Editing an antibody against a Halobellus DUF7344 protein

The target was a DUF7344 domain-containing protein from Halobellus, possibly just one domain of it. Its site was a largely helical surface with adjoining loops, and the binder was an antibody Fv.

Target sequence: MVYSRNGADSSAERREDSEQLADDQLYQALASRTRRRLLFFLLDEKESTVETVATVLAGWNADETGSMSTAADRDKILLELSHNHLPRLEEAGLLSYDRQGGDLRIERLDPLLAALVSKSVDSERMPES

Starting antibody: VH: EVQLQQSGAELVRPGALVKLSCKASGFFLTINRIHWVKQRPEQGLELIGWIKFLDGKTIYDPKFQDKASITADTSSNTAYLQLSSLTSEDTAVYYCARSGAGFLSYWGQGTTLTVSS VL: DIKMTQSPSSMSASLGESVTITCKASRDIEGWLSWYQQKPWKSPKTLIYYGSILADGVPSRFSGSGSGQDYSLTISSLESDDTATYYCLQSDSSPWTFGSGTKLELK

Structure prediction before any mutation:
């Protein structure tokens, strides 16, 4: 099994880089609409905070439903980010997450992976014809 | 589909102020940036700055910080570029463009601004 | 601010030839580079993003490559429709900055 370079500094890093797209853990990290939206946002921003991302995702959900975002909506998303989504993305090597300060930074992604994220989110806006 | 429709050509005098618009259509625009790009006659592209629809945050290239003001109206999905103290150096085509995921993915048709006495 | 040095500023080439346009960033931009084509009197059109990914509808005779500070756009099997000015853009840090452009004319 080959994972991305999730903080490992072992001697096999070059071979594992070439196998990144075959890593099941990477694809499972991308299986969540929330995680894909988070990555899409960070590909533009490069750096952000958990608080900002929670606000963005809550606003995005509200726009889809034609509703207003509440503080409770944002707080729920914040907990989901902190306990589930961000650890999973960090473990997959897609971002770094400083739990103490809440800082996020996108990692260098394989261009095809970044394109997949971009196309995935653009497909969400393909209402049917 | 995402479209960026810009306001029509402007002919103005030096010293005046002008406000150009860029109306976006499509959903998910709240997380995108709208960029403004200047192109003088027979010259290259210069990025002026950008704004996010979600929170109105703006960033400017230092060259334009005292010339340009970028705003947005989320209720109409419209971004604006205001240019002040116009001179002949401001004669250009101005484009708006949407970024997503770290590149400019859609471009408006451009607005020609002519500053003439 | 990241400076983008694009070269050449202009070139002429014959139908069917290949040409390469280069952009050099003043520091490592980690693949955050895109390429745009602008025909006379038209808005720019996105060709390539993330250094090497073709935008939808762009012919495969366009290709991008590079890493770190050094990037290139190659156009193979030139067609008359390729007469345009080409720009690179770095999107690693704000303000995002364009290269100065390369005007390509076909003989």
């Amino acid at each position: 099994m080959v994972y991305s370079r999730n903080g490992a500094d072992s001697s096999a890093e070059r071979r594992e880089d070439s196998e990144q797209l075959a890593d099941d853990q990477l694809y499972q990290a991308l299986a969540s609409r929330t995680r894909r939206r988070l990555l899409f946002f960070l590909l533009d921003e490069k750096e952000s905070t958990v608080e900002t991302v929670a606000t963005v995702l809550a606003g995005w959900n509200a726009d889809e439903t034609g509703s207003m975002s509440t503080a409770a909506d944002r707080d729920k998303i914040l907990l989901e980010l902190s306990h589930n989504h961000l650890p999973r993305l960090e473990e997959a090597g897609l971002l770094s997450y400083d739990r103490q300060g809440g800082d996020l930074r996108i990692e260098r992604l394989d261009p095809l992976l970044a394109a997949l994220v971009s196309k995935s989110v653009d497909s969400e806006r393909m209402p049917e014809s | 589909e995402v479209q960026l429709q810009q306001s029509g050509a402007e002919l103005v005098r030096p010293g005046a102020l002008v406000k150009l618009s860029c109306k976006a259509s499509g959903f998910f625009l709240t997380i995108n940036r709208i960029h403004w790009v200047k192109q003088r006659p027979e010259q290259g592209l210069e990025l002026i700055g950008w704004i996010k629809f979600l929170d109105g945050k703006t960033i400017y290239d230092p060259k334009f910080q005292d010339k340009a003001s970028i705003t947005a109206d989320t209720s109409s999905n419209t971004a604006y570029l205001q240019l002040s103290s116009l001179t002949s150096e401001d004669t250009a085509v101005y484009y708006c463009a949407r970024s997503g995921a770290g590149f400019l993915s859609y471009w408006g048709q451009g607005t020609t601004l002519t500053v003439s006495s | 601010d990241i400076k983008m040095t694009q070269s050449p500023s202009s070139m002429s080439a014959s139908l069917g030839e290949s040409v390469t346009i280069t952009c050099k960033a003043s520091r490592d931009i980690e693949g955050w580079l895109s390429w745009y084509q602008q025909k006379p009197w038209k808005s720019p059109k996105t060709l390539i993003y993330y250094g090497s990914i073709l935008a939808d509808g762009v012919p495969s005779r366009f290709s991008g490559s590079g890493s770190g500070q050094d990037y290139s756009l190659t156009i193979s099997s030139l067609e008359s429709d390729d007469t345009a000015t080409y720009y690179c853009l770095q999107s690693d840090s704000s303000p995002w900055t364009f290269g100065s452009g390369t005007k390509l004319e076909l003989k």

Every structure and outcome here reflects a computed view of the interface, not an experiment. Numbering runs sequentially along each chain. Antibody residues are marked heavy-chain or light-chain, and all others belong to the target. Each mutant was compared with the baseline, the best design up to that point.

The first mutant changed heavy-chain phenylalanine 28 to tryptophan and alanine 101 to glycine. The phenylalanine, in CDR-H1, had rested against Trp60, Glu64 and Arg125. The alanine, in CDR-H3, had touched Phe40 and Leu43 and bonded to Asp44 through its backbone. The pair made predicted binding stronger and became the baseline. The tryptophan met Trp60, Asp63 and Met126, the glycine kept only the backbone bond, and light-chain Tyr50 gained a hydrogen bond to Ser118. The larger ring or a closer fit may have helped.

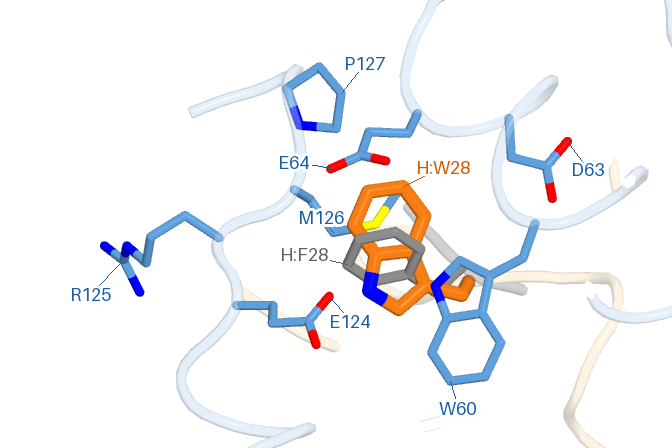
Heavy-chain phenylalanine 28 to tryptophan near Trp60, Asp63 and Met126, with the old side chain gray, the new one orange and target residues blue. Each close-up shows one of several predicted models, with close polar atoms joined by dashes; the text follows the consensus of the predictions, so the two can differ.

Next came light-chain arginine 27 to lysine and tyrosine 49 to tryptophan. The arginine had no lasting contact, while the framework tyrosine lay against Ala115. With these edits, the antibody became a weaker binder in the model. The tryptophan spread over Ala114, Ala115 and Ser118, but light-chain Tyr50 lost Ala115 and its Ser118 bond, and light-chain Ile53 lost Leu112. The added bulk probably displaced useful neighbors.

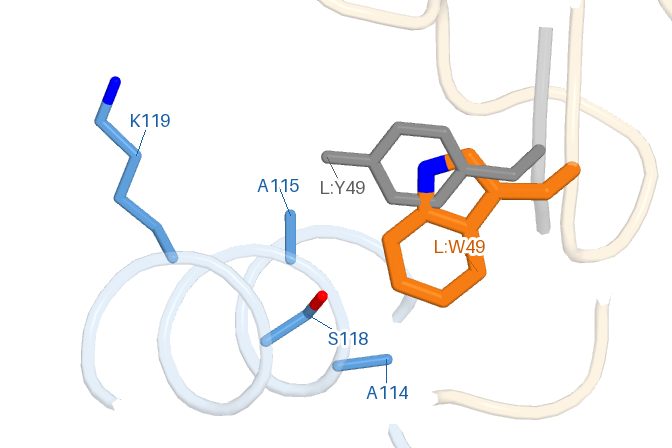
Light-chain tyrosine 49 to tryptophan beside Ala114, Ala115 and Ser118.

Another mutant combined heavy-chain threonine 30 to isoleucine with light-chain aspartate 92 to isoleucine. The threonine had hydrogen-bonded to Asp63, and the aspartate had grazed Lys46. The computed verdict was neutral. Heavy-chain Ile30 packed against Trp60, perhaps offsetting the lost bond, while light-chain Ile92 stayed peripheral.

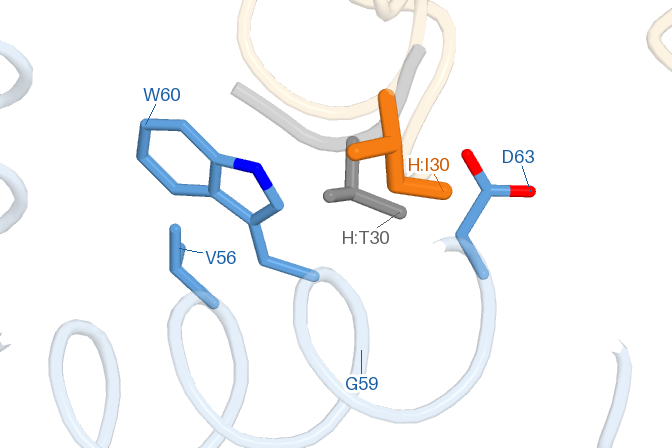
Heavy-chain threonine 30 to isoleucine near Trp60 and Asp63.

Heavy-chain phenylalanine 27 to glutamine was paired with heavy-chain serine 99 to leucine. The phenylalanine had brushed Met126, and the CDR-H3 serine had hydrogen-bonded to Asp44. These edits weakened predicted binding. The glutamine remained marginal, and the leucine pressed on Asp44 without bonding. A hydrocarbon makes a poor partner for a carboxylate, which may explain the loss.

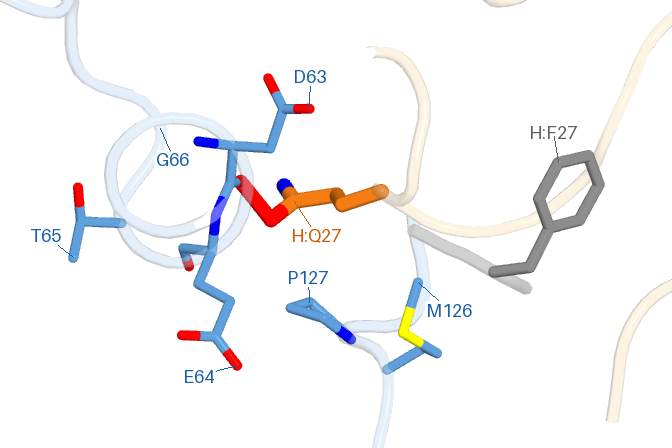
Heavy-chain phenylalanine 27 to glutamine near Met126, with the old binder overlaid on the new pose.

Light-chain glutamate 30 to glycine came with light-chain alanine 55 to methionine. The glutamate had just reached Arg108, and the alanine had no steady partner. Once edited, the antibody was expected to bind neither more nor less tightly. Both positions stayed at the margins, which probably limited their influence.

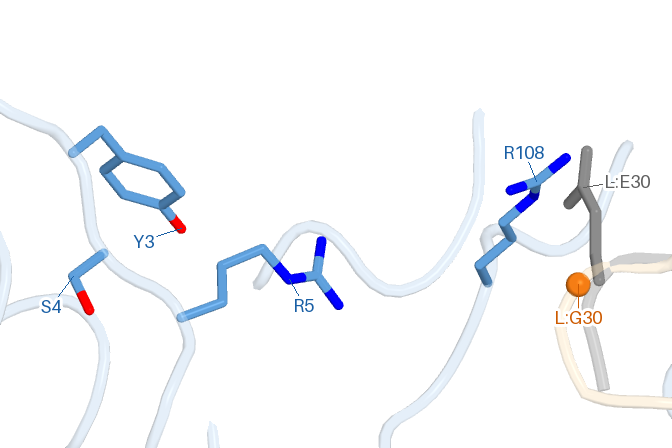
Light-chain glutamate 30 to glycine near Arg108.

The next edits were heavy-chain leucine 29 to tyrosine and glycine 101 to lysine. The leucine had no regular contact, while the glycine's backbone bonded to Asp44. The predicted result was a large loss. The tyrosine touched Asp63, and the lysine reached Phe40 and Ser118 and formed a salt bridge with Asp122, but the backbone bond disappeared. A long side chain may have pushed CDR-H3 out of place, though the tyrosine could also have disturbed CDR-H1.

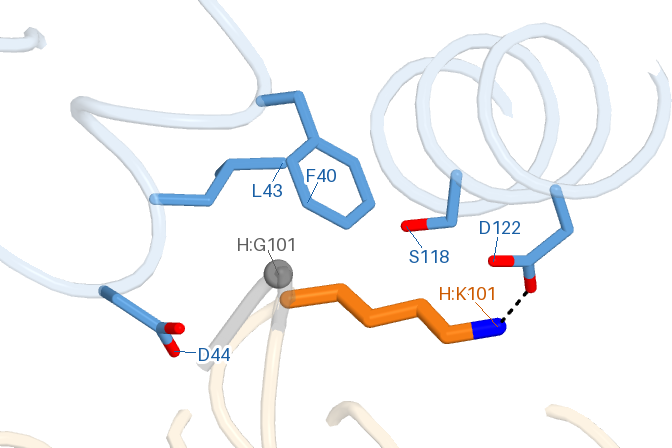
Heavy-chain glycine 101 to lysine among Phe40, Asp44, Ser118 and Asp122.

In CDR-L1, light-chain glycine 31 to isoleucine accompanied tryptophan 32 to tyrosine. The glycine had no stable contact, and the tryptophan lay against Leu43 and Lys46. Together the edits strengthened predicted binding and were carried into a new baseline. The tyrosine kept both partners, while the isoleucine reached Leu109 and Pro111. Light-chain Asp28 and Glu30 also engaged Arg108, by a salt bridge and packing respectively. Covering more nonpolar surface plausibly helped, although neither edit was tested alone.

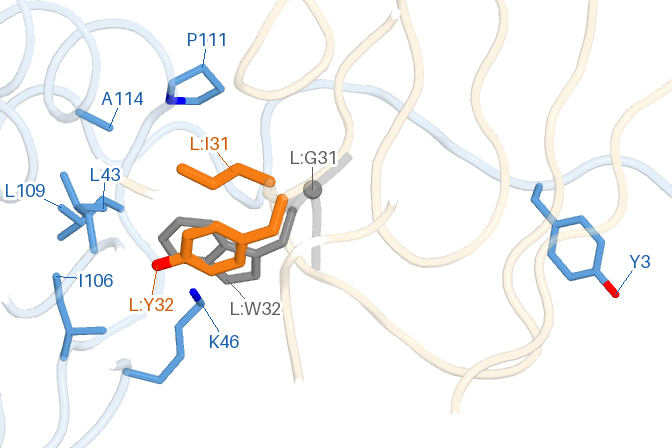
Light-chain glycine 31 to isoleucine and tryptophan 32 to tyrosine near Leu43, Lys46, Leu109 and Pro111.

Light-chain tyrosine 49 to aspartate was then combined with light-chain aspartate 92 to isoleucine. The old residues had packed on Ala115 and skimmed Lys46, respectively. This mutant was modelled as neither a tighter nor a weaker binder. The new aspartate made no steady contact, and the isoleucine still only skimmed Lys46, suggesting that the ring's contact with Ala115 was dispensable.

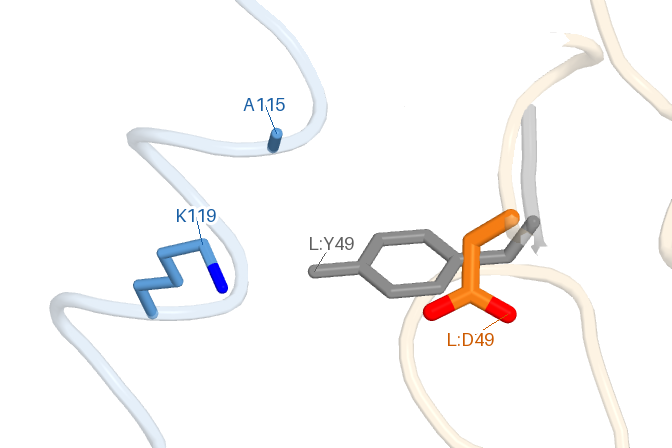
Light-chain tyrosine 49 to aspartate near Ala115 and Lys119.

Heavy-chain phenylalanine 103 to valine came with light-chain aspartate 28 to alanine. The phenylalanine had grazed Asp44 and Ser118, and the aspartate had formed a salt bridge with Arg108. The prediction came out even. The valine still grazed Asp44 and the bridge vanished, while CDR-H1 gained hydrogen bonds to Gly59 and Asp63. Either these compensated or the bridge had contributed little.

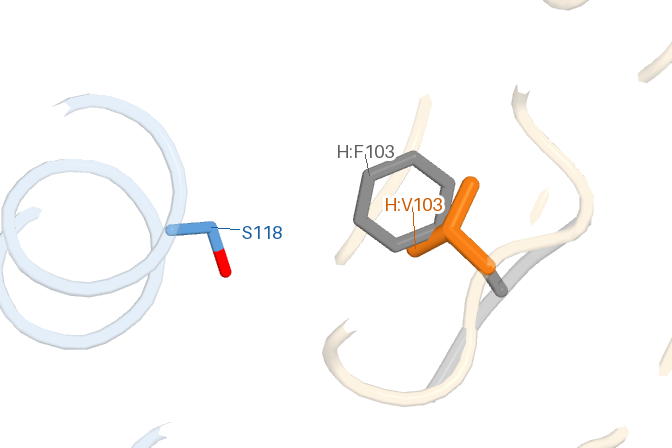
Heavy-chain phenylalanine 103 to valine near Ser118.

The following mutant changed heavy-chain tryptophan 28 to leucine and arginine 98 to aspartate. In this baseline the tryptophan touched Asp63 and Met126, and the arginine scarcely reached Asp122. The edits made no real difference to predicted binding. The leucine settled against Trp60 and Arg125, and the aspartate formed a salt bridge with Arg125. A large ring therefore seemed unnecessary, at least alongside that new charge pair.

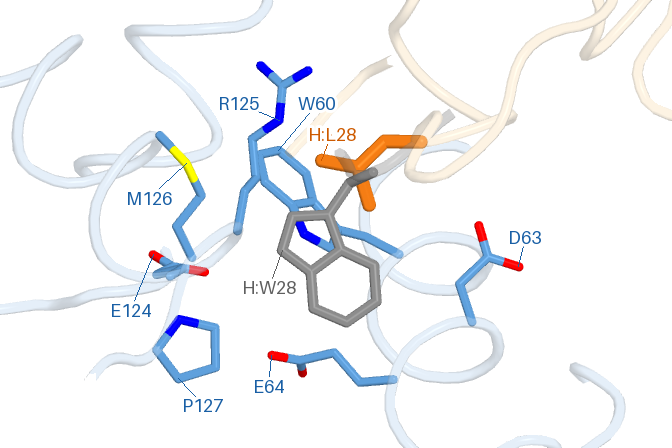
Heavy-chain tryptophan 28 to leucine near Trp60, Arg125 and Met126.

Heavy-chain serine 99 to asparagine was joined by light-chain tyrosine 50 to arginine. The serine had bonded to Asp44. The CDR-L2 tyrosine had covered Pro111, Ala114 and Ala115 and bonded to Ser118. With both edits, the antibody became a weaker predicted binder. The asparagine kept the Asp44 bond. The arginine bonded to the Leu109 backbone but gave up Ala115 and Ser118, and light-chain Ile31 lost Leu109 and Pro111. A charge probably suited this nonpolar patch poorly, though the larger asparagine may have contributed.

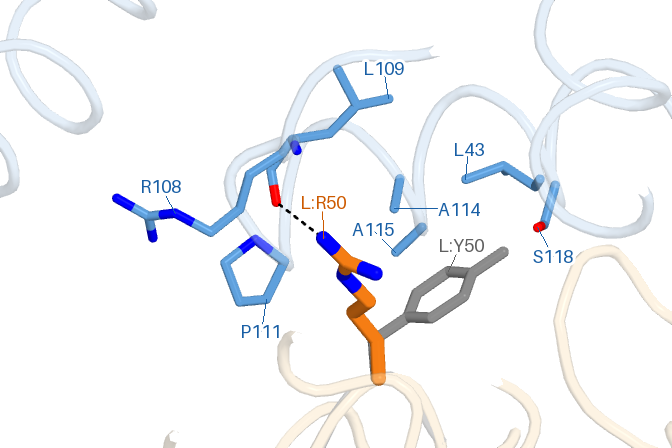
Light-chain tyrosine 50 to arginine near Leu109, Pro111, Ala114 and Ser118.

Next were heavy-chain leucine 54 to isoleucine and light-chain tyrosine 49 to asparagine. The CDR-H2 leucine had brushed Val56, and the tyrosine had rested on Ala115. The computed outcome was neutral. The isoleucine packed against Val56, while the asparagine lost contact, again suggesting that light-chain position 49 tolerated smaller residues.

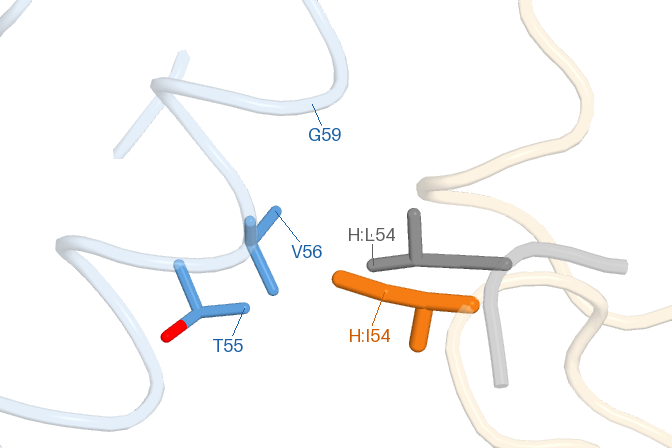
Heavy-chain leucine 54 to isoleucine beside Val56.

Light-chain serine 52 to histidine was paired with light-chain serine 91 to glycine. The former serine had grazed Pro111, and the latter, in CDR-L3, had bonded to Lys46 through its backbone. The edits left predicted binding about the same. The histidine packed on Pro111 to no evident benefit, and the glycine kept the bond, which needed no side chain.

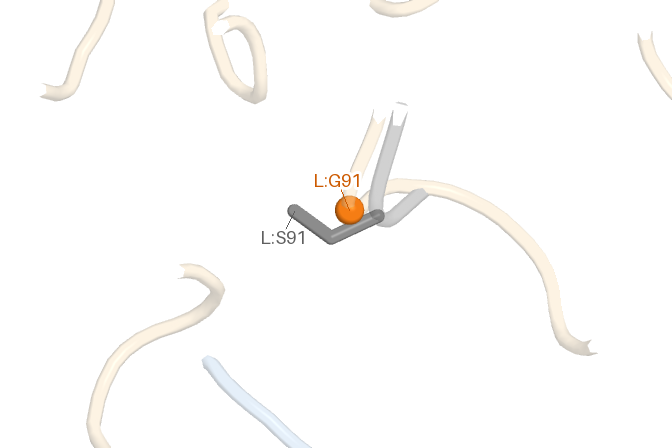
Light-chain serine 91 to glycine, with no target residue close enough to draw.

Another mutant carried heavy-chain arginine 33 to leucine and light-chain glutamate 30 to lysine. The arginine had formed salt bridges with Asp44 and Glu45 and bonded to the Asp44 backbone, while the glutamate lay against Arg108. Once these were introduced, the antibody was expected to bind about as tightly. The lysine still touched Arg108, but the leucine merely packed on Asp44, and heavy-chain Ser99 lost its bond. The contacts did not explain this tolerance.

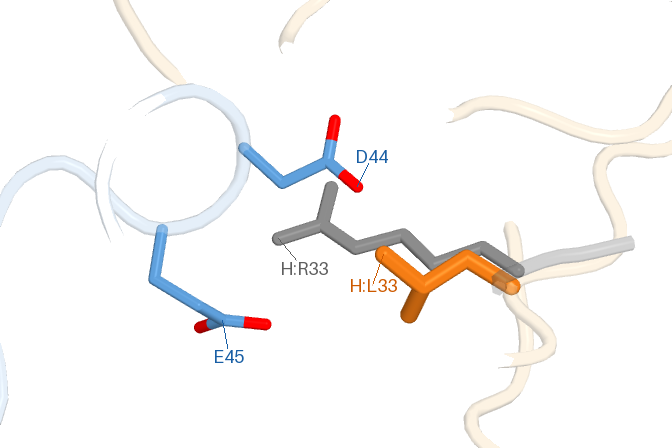
Heavy-chain arginine 33 to leucine beside Asp44 and Glu45.

Heavy-chain glycine 100 to proline was combined with light-chain tryptophan-derived Tyr32 changed to proline. The glycine had lightly touched Phe40 and Asp44, and the tyrosine had packed on Leu43 and Lys46. The modelled verdict was a large loss. Heavy-chain Pro100 made a backbone bond to Ser118, but light-chain Pro32 left both partners, and neighboring CDR-L1 contacts with Arg108 disappeared. New salt bridges to Arg105 and Lys46 did not compensate. Losing the aromatic ring and constraining two loops were plausible causes.

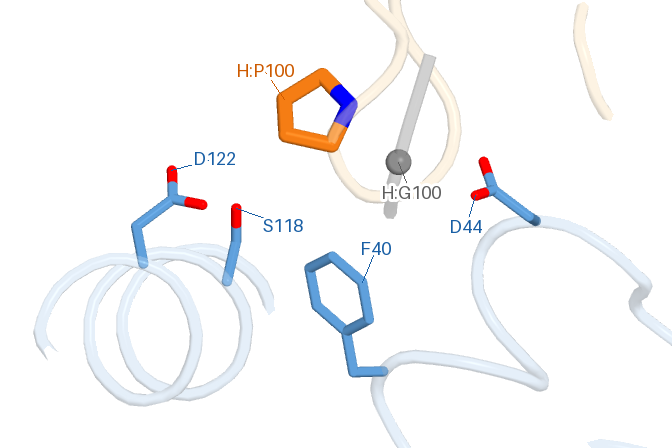
Heavy-chain glycine 100 to proline near Phe40, Asp44 and Ser118.

The best design kept heavy-chain phenylalanine 28 to tryptophan and alanine 101 to glycine, plus light-chain glycine 31 to isoleucine and tryptophan 32 to tyrosine. Its interface was confidently modelled, and its predicted binding was far better than at the start.

Final antibody: VH: EVQLQQSGAELVRPGALVKLSCKASGFWLTINRIHWVKQRPEQGLELIGWIKFLDGKTIYDPKFQDKASITADTSSNTAYLQLSSLTSEDTAVYYCARSGGGFLSYWGQGTTLTVSS VL: DIKMTQSPSSMSASLGESVTITCKASRDIEIYLSWYQQKPWKSPKTLIYYGSILADGVPSRFSGSGSGQDYSLTISSLESDDTATYYCLQSDSSPWTFGSGTKLELK

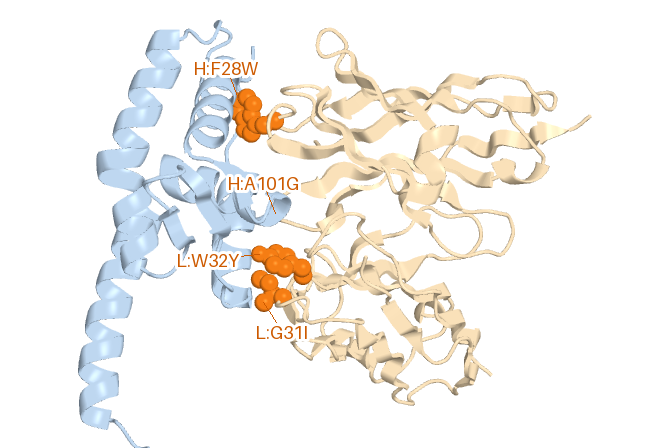
The final complex, with the target pale blue, the antibody pale orange and the changed side chains as orange spheres.

For this target, the predictions favored a compact CDR-H3 against Asp44, with serine at heavy-chain position 99 and glycines at 100 to 102. They also favored light-chain packing: isoleucine at 31 on Leu109 and Pro111, an aromatic ring at 32 on Leu43 and Lys46, and tyrosine at 50 across Pro111, Ala114 and Ala115, bonded to Ser118. Heavy-chain position 28 suited a sizable hydrophobic residue, while several salt bridges appeared replaceable.

Since edits came in pairs, individual blame remained uncertain. Still, the predictions argued against larger side chains at heavy-chain 99, lysine at heavy-chain 101, tryptophan at light-chain 49, arginine at light-chain 50, and prolines at heavy-chain 100 and light-chain 32.